# Side-chain replacements in a minibinder against a UrcA family protein

The target was a UrcA family protein from a Chloroflexota bacterium. Its site was a largely helical surface, with hydrophobic side chains lying beside arginines.

Target sequence: MKRTTLTTLMTTLLALAAFASNSHRASADTGDYIDGMKPFAPVIERWAVDARDLTAAALAKPELACSDEMAEMALRGFSIADDLDGMVSGAPKLLVPRHLQVARELRVMASATELACLDAPGAASQTGDAYASFAGPMKQIRAYVSRAGRMIGR

Starting minibinder, 86 residues: MRLKLKTIKDEASGREIEPSDKPLPKLGIFHDPIISDGKPAVQVQVLILHDDLSIDGQDFEEPDEESAKAFSDRVSEAFEKAVAEQ

Here is the predicted structure of the unmutated complex.
């Protein structure tokens, strides 16, 4: 929803927040997500960069496309995506679409690295496109984790 | 709600301060540049930390930083009034 210009939206937001402070909350899930995602986010990003770079490098060095390194990249990517799927139930509602998009794009990248031996140009193209779609949502998750973590003192 | 994370420890002295009996909700407002419908815009993220350590959050979109600031100022003012009415 855009700004809507309505003071009613701001009043509704603040009234909702006041009611929410008196309503049931799943506060432990938010803290657990922050604690888990803070160390995990750099691992996710490092893998995504490495996958993009390896598939791109395979265009110049075709032996990389069928290498053990490429196969290991795929296995690590699927493992990271599985771990992300395990975290979604604890994700703050605001982040769920972004969390799901990150996991989805990581699976695309992992699948592309898995199939690089059959089609190195396709793998590089798919990984590059998925990385571009992954980066924004991942940055927003990291920003939230940092902001929310500071607010709760983690 | 019995504990507040930041209000429990005095950072200057390192001493632990007794927990407040009163709820002290905190507001955080953050701006991020985004592209919306092919045009630059500003995402305004409003986070509210409740006494039970839960966080509510909502994203809003404003056409530019000036509009985002004006919106953020109104949210801050409304929040302060709501807290004062507790």

All structures and binding outcomes here were predicted computationally, and none was measured.

The binder began with three strands against the site. Its Leu47, Leu49 and Ile55 together covered target Thr30, Tyr144, Ala148, Met151 and Ile152. Binder Phe30, Asp32 and Gln45 engaged target Arg147, while binder Gln43 and Asp59 met target Arg98. Each candidate was made from the template, meaning the best design up to that point, and compared with it.

## Candidate 1: p.Asp10Ser, p.Glu77Lys

Neither Asp10, in a binder loop, nor Glu77, in its helix, had a steady target contact. Replacing both enhanced predicted binding, and this candidate became the template. The pose shifted and Ser10 hydrogen-bonded to target Asp32, while Lys77 found no partner. Losing a negative charge may have eased the approach to that aspartate, although neither replacement was tested alone.

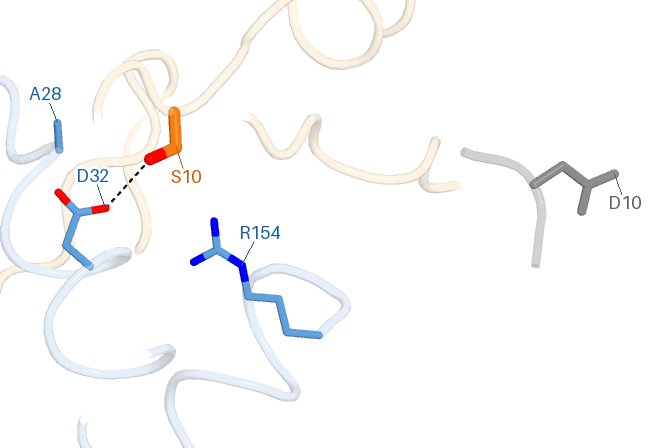
p.Asp10Ser near target Ala28, Asp32 and Arg154, with the old binder laid onto the new pose (old side chain gray, new orange, target residues blue). Here and below, any dashes link polar atoms that lie close in one sampled model; the text follows the consensus of the predictions, so the two can differ.

## Candidate 2: p.Ala12Lys, p.Asp56His, p.Gly57Tyr

Binder loop residue Ala12 rested against target Asp32. In the third strand, Asp56 lay on target Phe19, and Gly57 grazed target Phe19 and Leu94. In this binder, the three replacements sharply reduced predicted binding. No reliable pose emerged, so crowding by the larger side chains remained only a possibility.

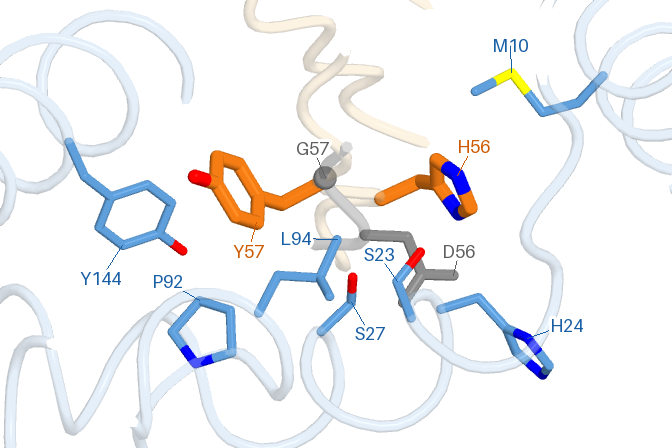
p.Gly57Tyr and p.Asp56His with target Ser27, Pro92, Leu94 and Tyr144.

## Candidate 3: p.Ser20Ala, p.Gln43Arg, p.Gln58His

The binder's loop Ser20 had no lasting contact, second-strand Gln43 hydrogen-bonded to target Gln140, and third-strand Gln58 leaned on target Phe19. In predicted binding, this variant was severely impaired. It could not be placed with confidence. An arginine close to target Arg98 might have been repelled, but the other replacements could also have contributed.

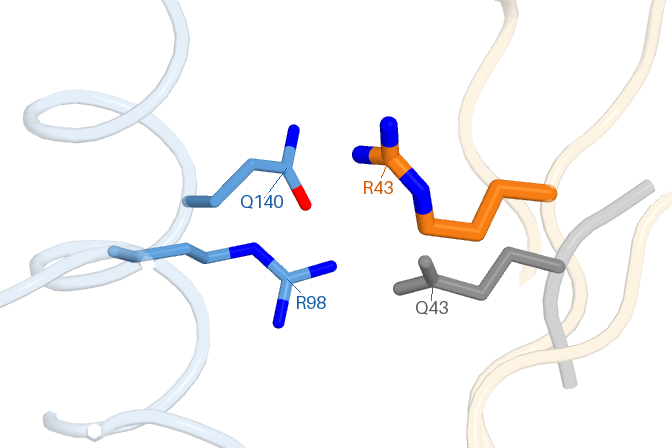
p.Gln43Arg with target Arg98 and Gln140.

## Candidate 4: p.Asp32Glu, p.Leu49Val, p.Ser54Arg

Across the binder's strands, Asp32 formed a salt bridge with target Arg147, Leu49 covered target Met151 and Ile152, and Ser54 met target Ser27. With all three replaced, binding was expected to fall far below the template's. The complex was poorly defined. A longer acid, a shorter hydrophobe and a bulky cation could each have disturbed the fit.

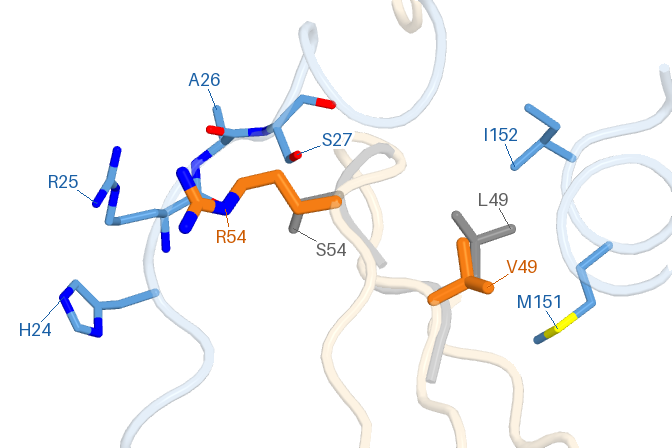
p.Ser54Arg and p.Leu49Val laid onto the earlier pose, near target Ser27, Met151 and Ile152.

## Candidate 5: p.Glu18Asp, p.Leu47Phe

Binder Glu18 sat in a loop without a steady partner, whereas second-strand Leu47 nestled against target Tyr144 and Met151. These replacements brought a large impairment in predicted binding and left no convincing pose. The likelier cause was Phe47, whose rigid ring may not have fitted where leucine did.

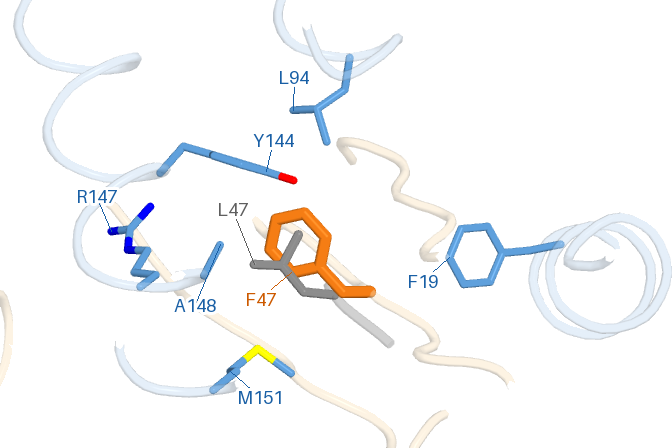
p.Leu47Phe laid onto the earlier pose, among target Tyr144, Arg147, Ala148 and Met151.

## Candidate 6: p.Glu18Gln, p.Ile48Val, p.Phe71Tyr

In the binder, Glu18 was unengaged, second-strand Ile48 touched target Phe19, and helical Phe71 touched target Thr12. Together the replacements reduced predicted binding. In a shifted pose, Gln18 brushed target Ile152, while Val48 and Tyr71 held no steady contacts. The lost packing probably outweighed that marginal gain.

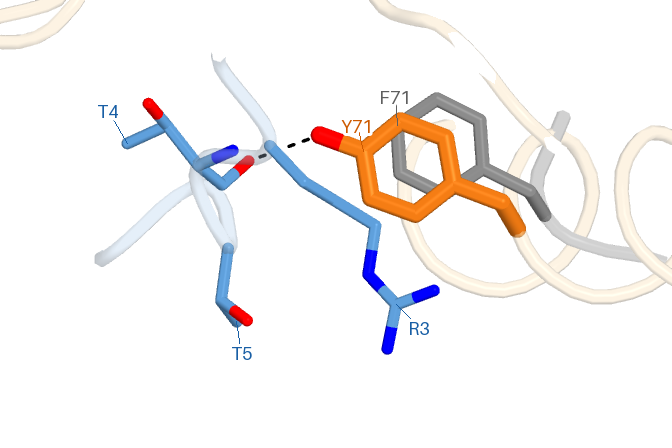
p.Phe71Tyr near target Arg3, Thr4 and Thr5, with the old binder laid onto the new pose.

## Candidate 7: p.Lys26Leu, p.Asp52Leu, p.Arg74Met

Lys26, in the binder's first strand, hydrogen-bonded to the backbone of target Met151. Its loop Asp52 and helical Arg74 just reached target His24 and Leu9, respectively. As modelled, this variant bound much more weakly and had no dependable placement. Leucine cannot supply lysine's side-chain hydrogen bond, which may explain part of the loss.

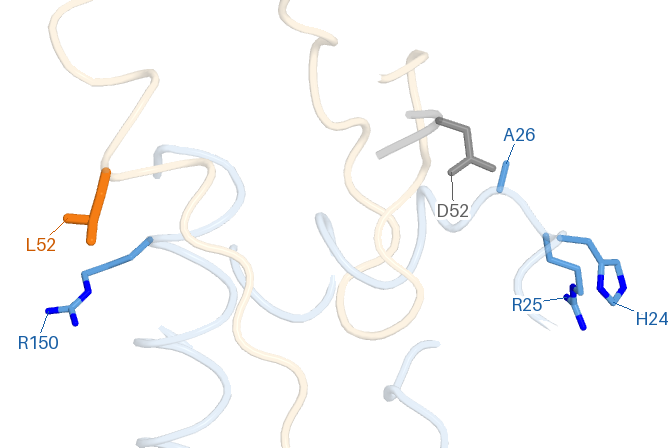
p.Asp52Leu laid onto the earlier pose, near target His24, Arg25, Ala26 and Arg150.

## Candidate 8: p.Gly57Tyr, p.Arg74Lys

Binder Gly57 made glancing contact with target Phe19 and Leu94, as binder Arg74 did with target Leu9. Once both were replaced, binding was expected to decrease relative to the template.

The pose shifted, and Tyr57 spread over target Pro92, Leu94, Leu95 and Tyr144. Binder Leu47 gained target Arg147 and Ala148, binder Gln58 gained target Leu94, and Lys74 had no steady contact. The added packing did not explain the decline.

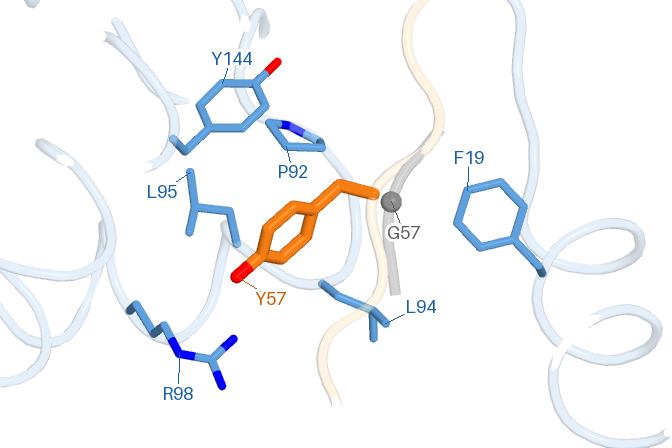
p.Gly57Tyr with target Pro92, Leu94, Leu95 and Tyr144.

## Candidate 9: p.Lys26Arg, p.Leu47Met, p.Gln58Arg

Binder Lys26 bonded to the target Met151 backbone, Leu47 lay against target Tyr144 and Met151, and Gln58 contacted target Phe19. Changing all three led to a steep loss of predicted binding. No trustworthy complex resulted. Flexible methionine may have filled leucine's place poorly, or the new arginines may have suited this arginine-bearing surface badly.

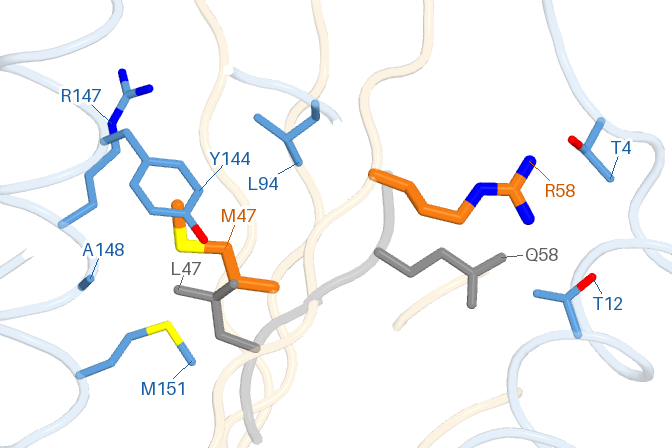
p.Leu47Met and p.Gln58Arg with target Leu94, Tyr144, Arg147 and Met151.

## Candidate 10: p.Ile8Val, p.Ser10Asp, p.Pro25Lys

The binder's loop Ile8 and first-strand Pro25 had no steady contacts, while Ser10 hydrogen-bonded to target Asp32. These replacements greatly boosted predicted binding, and the candidate became the template.

The pose shifted, yet none of the new residues held onto the target, so their contacts left the gain unexplained. An effect on the binder's own conformation was possible. The return to Asp10 showed that the serine's hydrogen bond was dispensable in this setting.

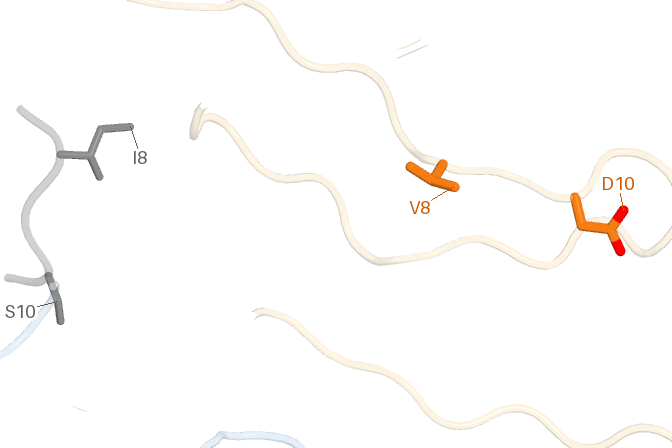
p.Ser10Asp and p.Ile8Val, with the old binder laid onto the new pose and no target residue close enough to draw.

## Candidate 11: p.Leu27Met, p.Ile55Ser

In the binder, first-strand Leu27 skimmed target Met151, and third-strand Ile55 sat against target Thr30, Ala148 and Ile152. For predicted binding, this variant was far worse, and its position on the target was uncertain. Small, polar serine probably could not reproduce isoleucine's hydrophobic packing, although Met27 may have contributed.

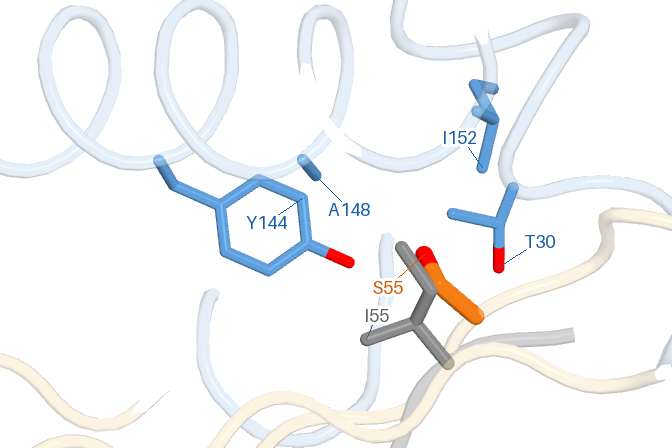
p.Ile55Ser with target Thr30, Tyr144, Ala148 and Ile152.

## Candidate 12: p.Phe30Glu, p.Leu49Met

The binder's first-strand Phe30 lay against target Arg147, and Leu49 against target Met151. With these replacements, binding was expected to drop far below the template's. No credible pose was found. Glutamate can pair with arginine but lacks phenylalanine's flat packing surface, and that loss or the reshaping at position 49 could have been responsible.

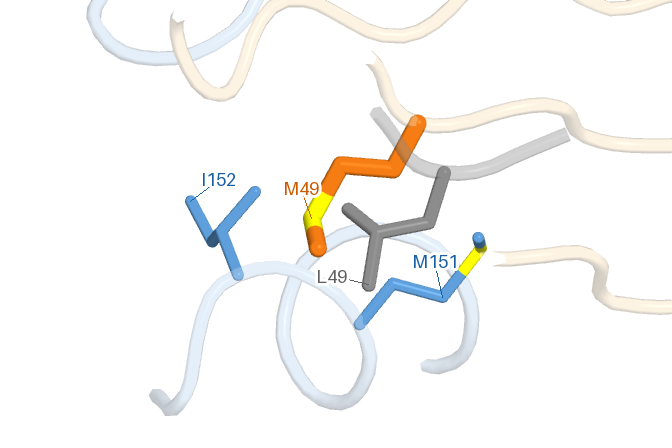
p.Leu49Met with target Met151 and Ile152.

## Candidate 13: p.Glu18Met, p.Leu53Glu

Binder Glu18 had no regular partner, and third-strand Leu53 only brushed target Ser27 and Ile152. Replacing them had essentially no net effect on predicted binding, and the template was kept. Met18 remained unengaged and Glu53 still grazed target Ile152, suggesting that both positions were peripheral enough to tolerate different chemistry.

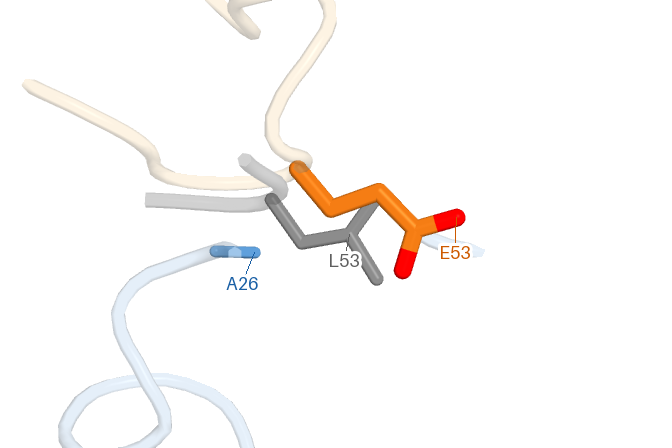
p.Leu53Glu beside target Ala26.

## Candidate 14: p.Leu27His, p.Asp52Asn, p.Asp59His

Binder Leu27 and Asp52 lightly touched target Met151 and Ser27, respectively. Third-strand Asp59 rested on target Leu94 and formed a salt bridge with target Arg98. The three replacements reduced predicted binding. His27 kept its light contact, Asn52 had no steady one, and His59 retained Leu94 but lost the salt bridge. The missing charge pair was the most plausible cause.

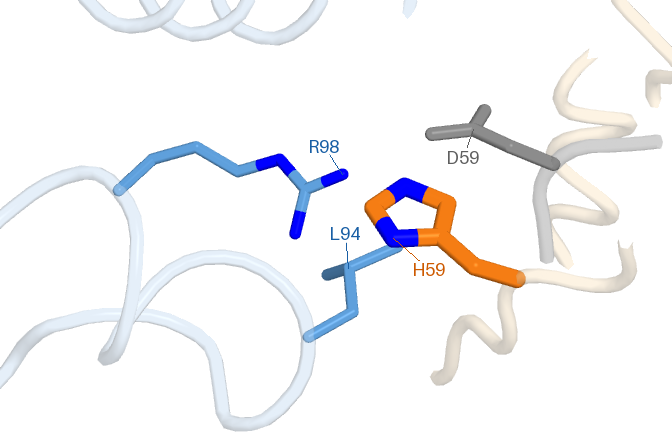
p.Asp59His with target Leu94 and Arg98.

## Candidate 15: p.Gly57Val, p.Asp59Glu

Binder Gly57 scarcely reached target Leu94, while Asp59 touched that leucine and paired with target Arg98. In predicted binding, this variant was improved, and it became the template.

Val57 settled against target Pro92, Leu94 and Tyr144, and Glu59 kept the aspartate's interactions. Binder Leu47 gained target Arg147, although binder Gln43, Gln45 and Leu49 lost target Gln140, Leu94 and Met151, respectively. Compact valine may have covered this hydrophobic patch more comfortably than tyrosine had, but the longer acid could have shared the credit.

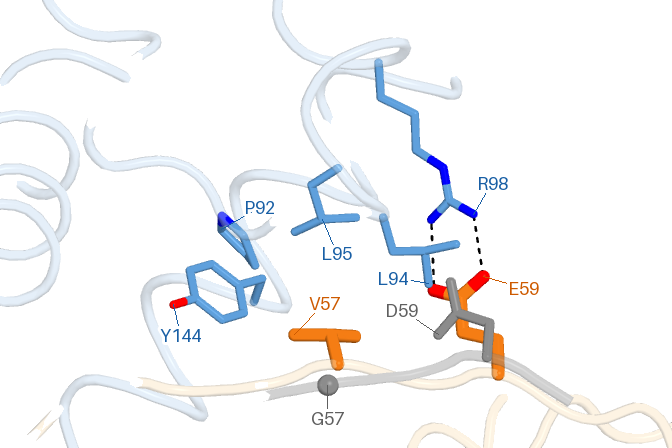
p.Asp59Glu and p.Gly57Val with target Pro92, Leu94, Arg98 and Tyr144.

## Candidate 16: p.Phe30Trp, p.Glu59Leu

Binder Phe30 contacted target Arg147, and Glu59 engaged target Leu94 and Arg98. After both replacements, binding was expected to decrease relative to the template.

Trp30 reached target Met151 as well as Arg147, and binder Gln43 regained its hydrogen bond to target Gln140. Leu59 kept target Leu94 but could form no salt bridge, and binder Val57 lost contact with that leucine. As with histidine, removing the acid at position 59 probably mattered.

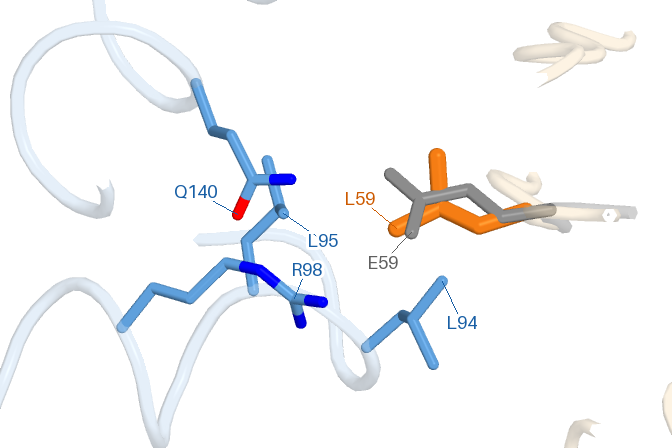
p.Glu59Leu with target Leu94, Leu95, Arg98 and Gln140.

## Candidate 17: p.Leu27Ile, p.Leu47Trp, p.Leu49Trp

Binder Leu27 grazed target Met151, Leu47 sat among target Tyr144, Arg147, Ala148 and Met151, and Leu49 touched target Ile152. The replacements were followed by a major impairment of predicted binding, with no reliable pose. Two tryptophans were probably too bulky for spaces that had suited leucines.

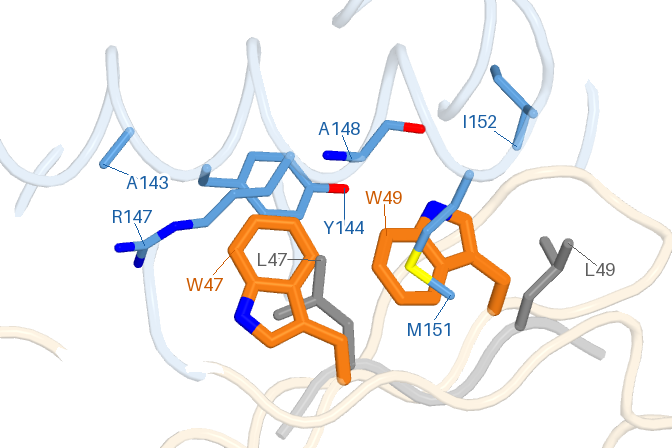
p.Leu47Trp and p.Leu49Trp laid onto the earlier pose, near target Tyr144, Arg147, Met151 and Ile152.

## The best design and what the target favored

Candidate 15 was best overall, with a confidently modelled interface and far better predicted binding than the start. It carried p.Ile8Val, p.Pro25Lys, p.Gly57Val, p.Asp59Glu and p.Glu77Lys.

Final sequence: MRLKLKTVKDEASGREIEPSDKPLKKLGIFHDPIISDGKPAVQVQVLILHDDLSIDVQEFEEPDEESAKAFSDRVSKAFEKAVAEQ

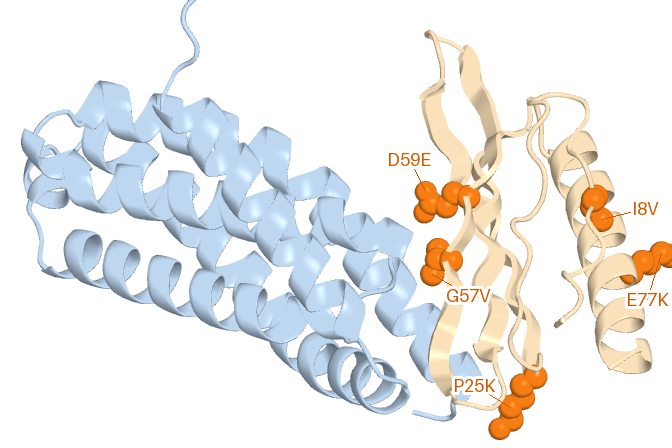
The final complex, with the target pale blue, the binder pale orange and side chains that differ from the start as orange spheres.

The predictions favored branched aliphatic side chains in the middle of the binder's interface: Leu47 against target Tyr144, Arg147, Ala148 and Met151; Leu49 against target Ile152; Ile55 against target Thr30 and Ala148; and Val57 against target Pro92, Leu94 and Tyr144.

Around these, they favored partners for the arginines: an acid at binder position 59 for target Arg98, and binder Phe30, Asp32 and Gln45 to give target Arg147 packing, a salt bridge and a hydrogen bond. Further hydrogen bonds joined binder Lys26 to the target Met151 backbone, and the binder Asp52 backbone to target Ser27.

Because replacements always came in groups, the lessons for single positions remained inferences. The predictions disfavored candidates with aromatics or methionine at binder position 47, valine, methionine or tryptophan at 49, serine at 55, tyrosine at 57, or no acid at 59. They favored moderately sized hydrophobes with the salt bridges intact over bulk that merely touched more of the target.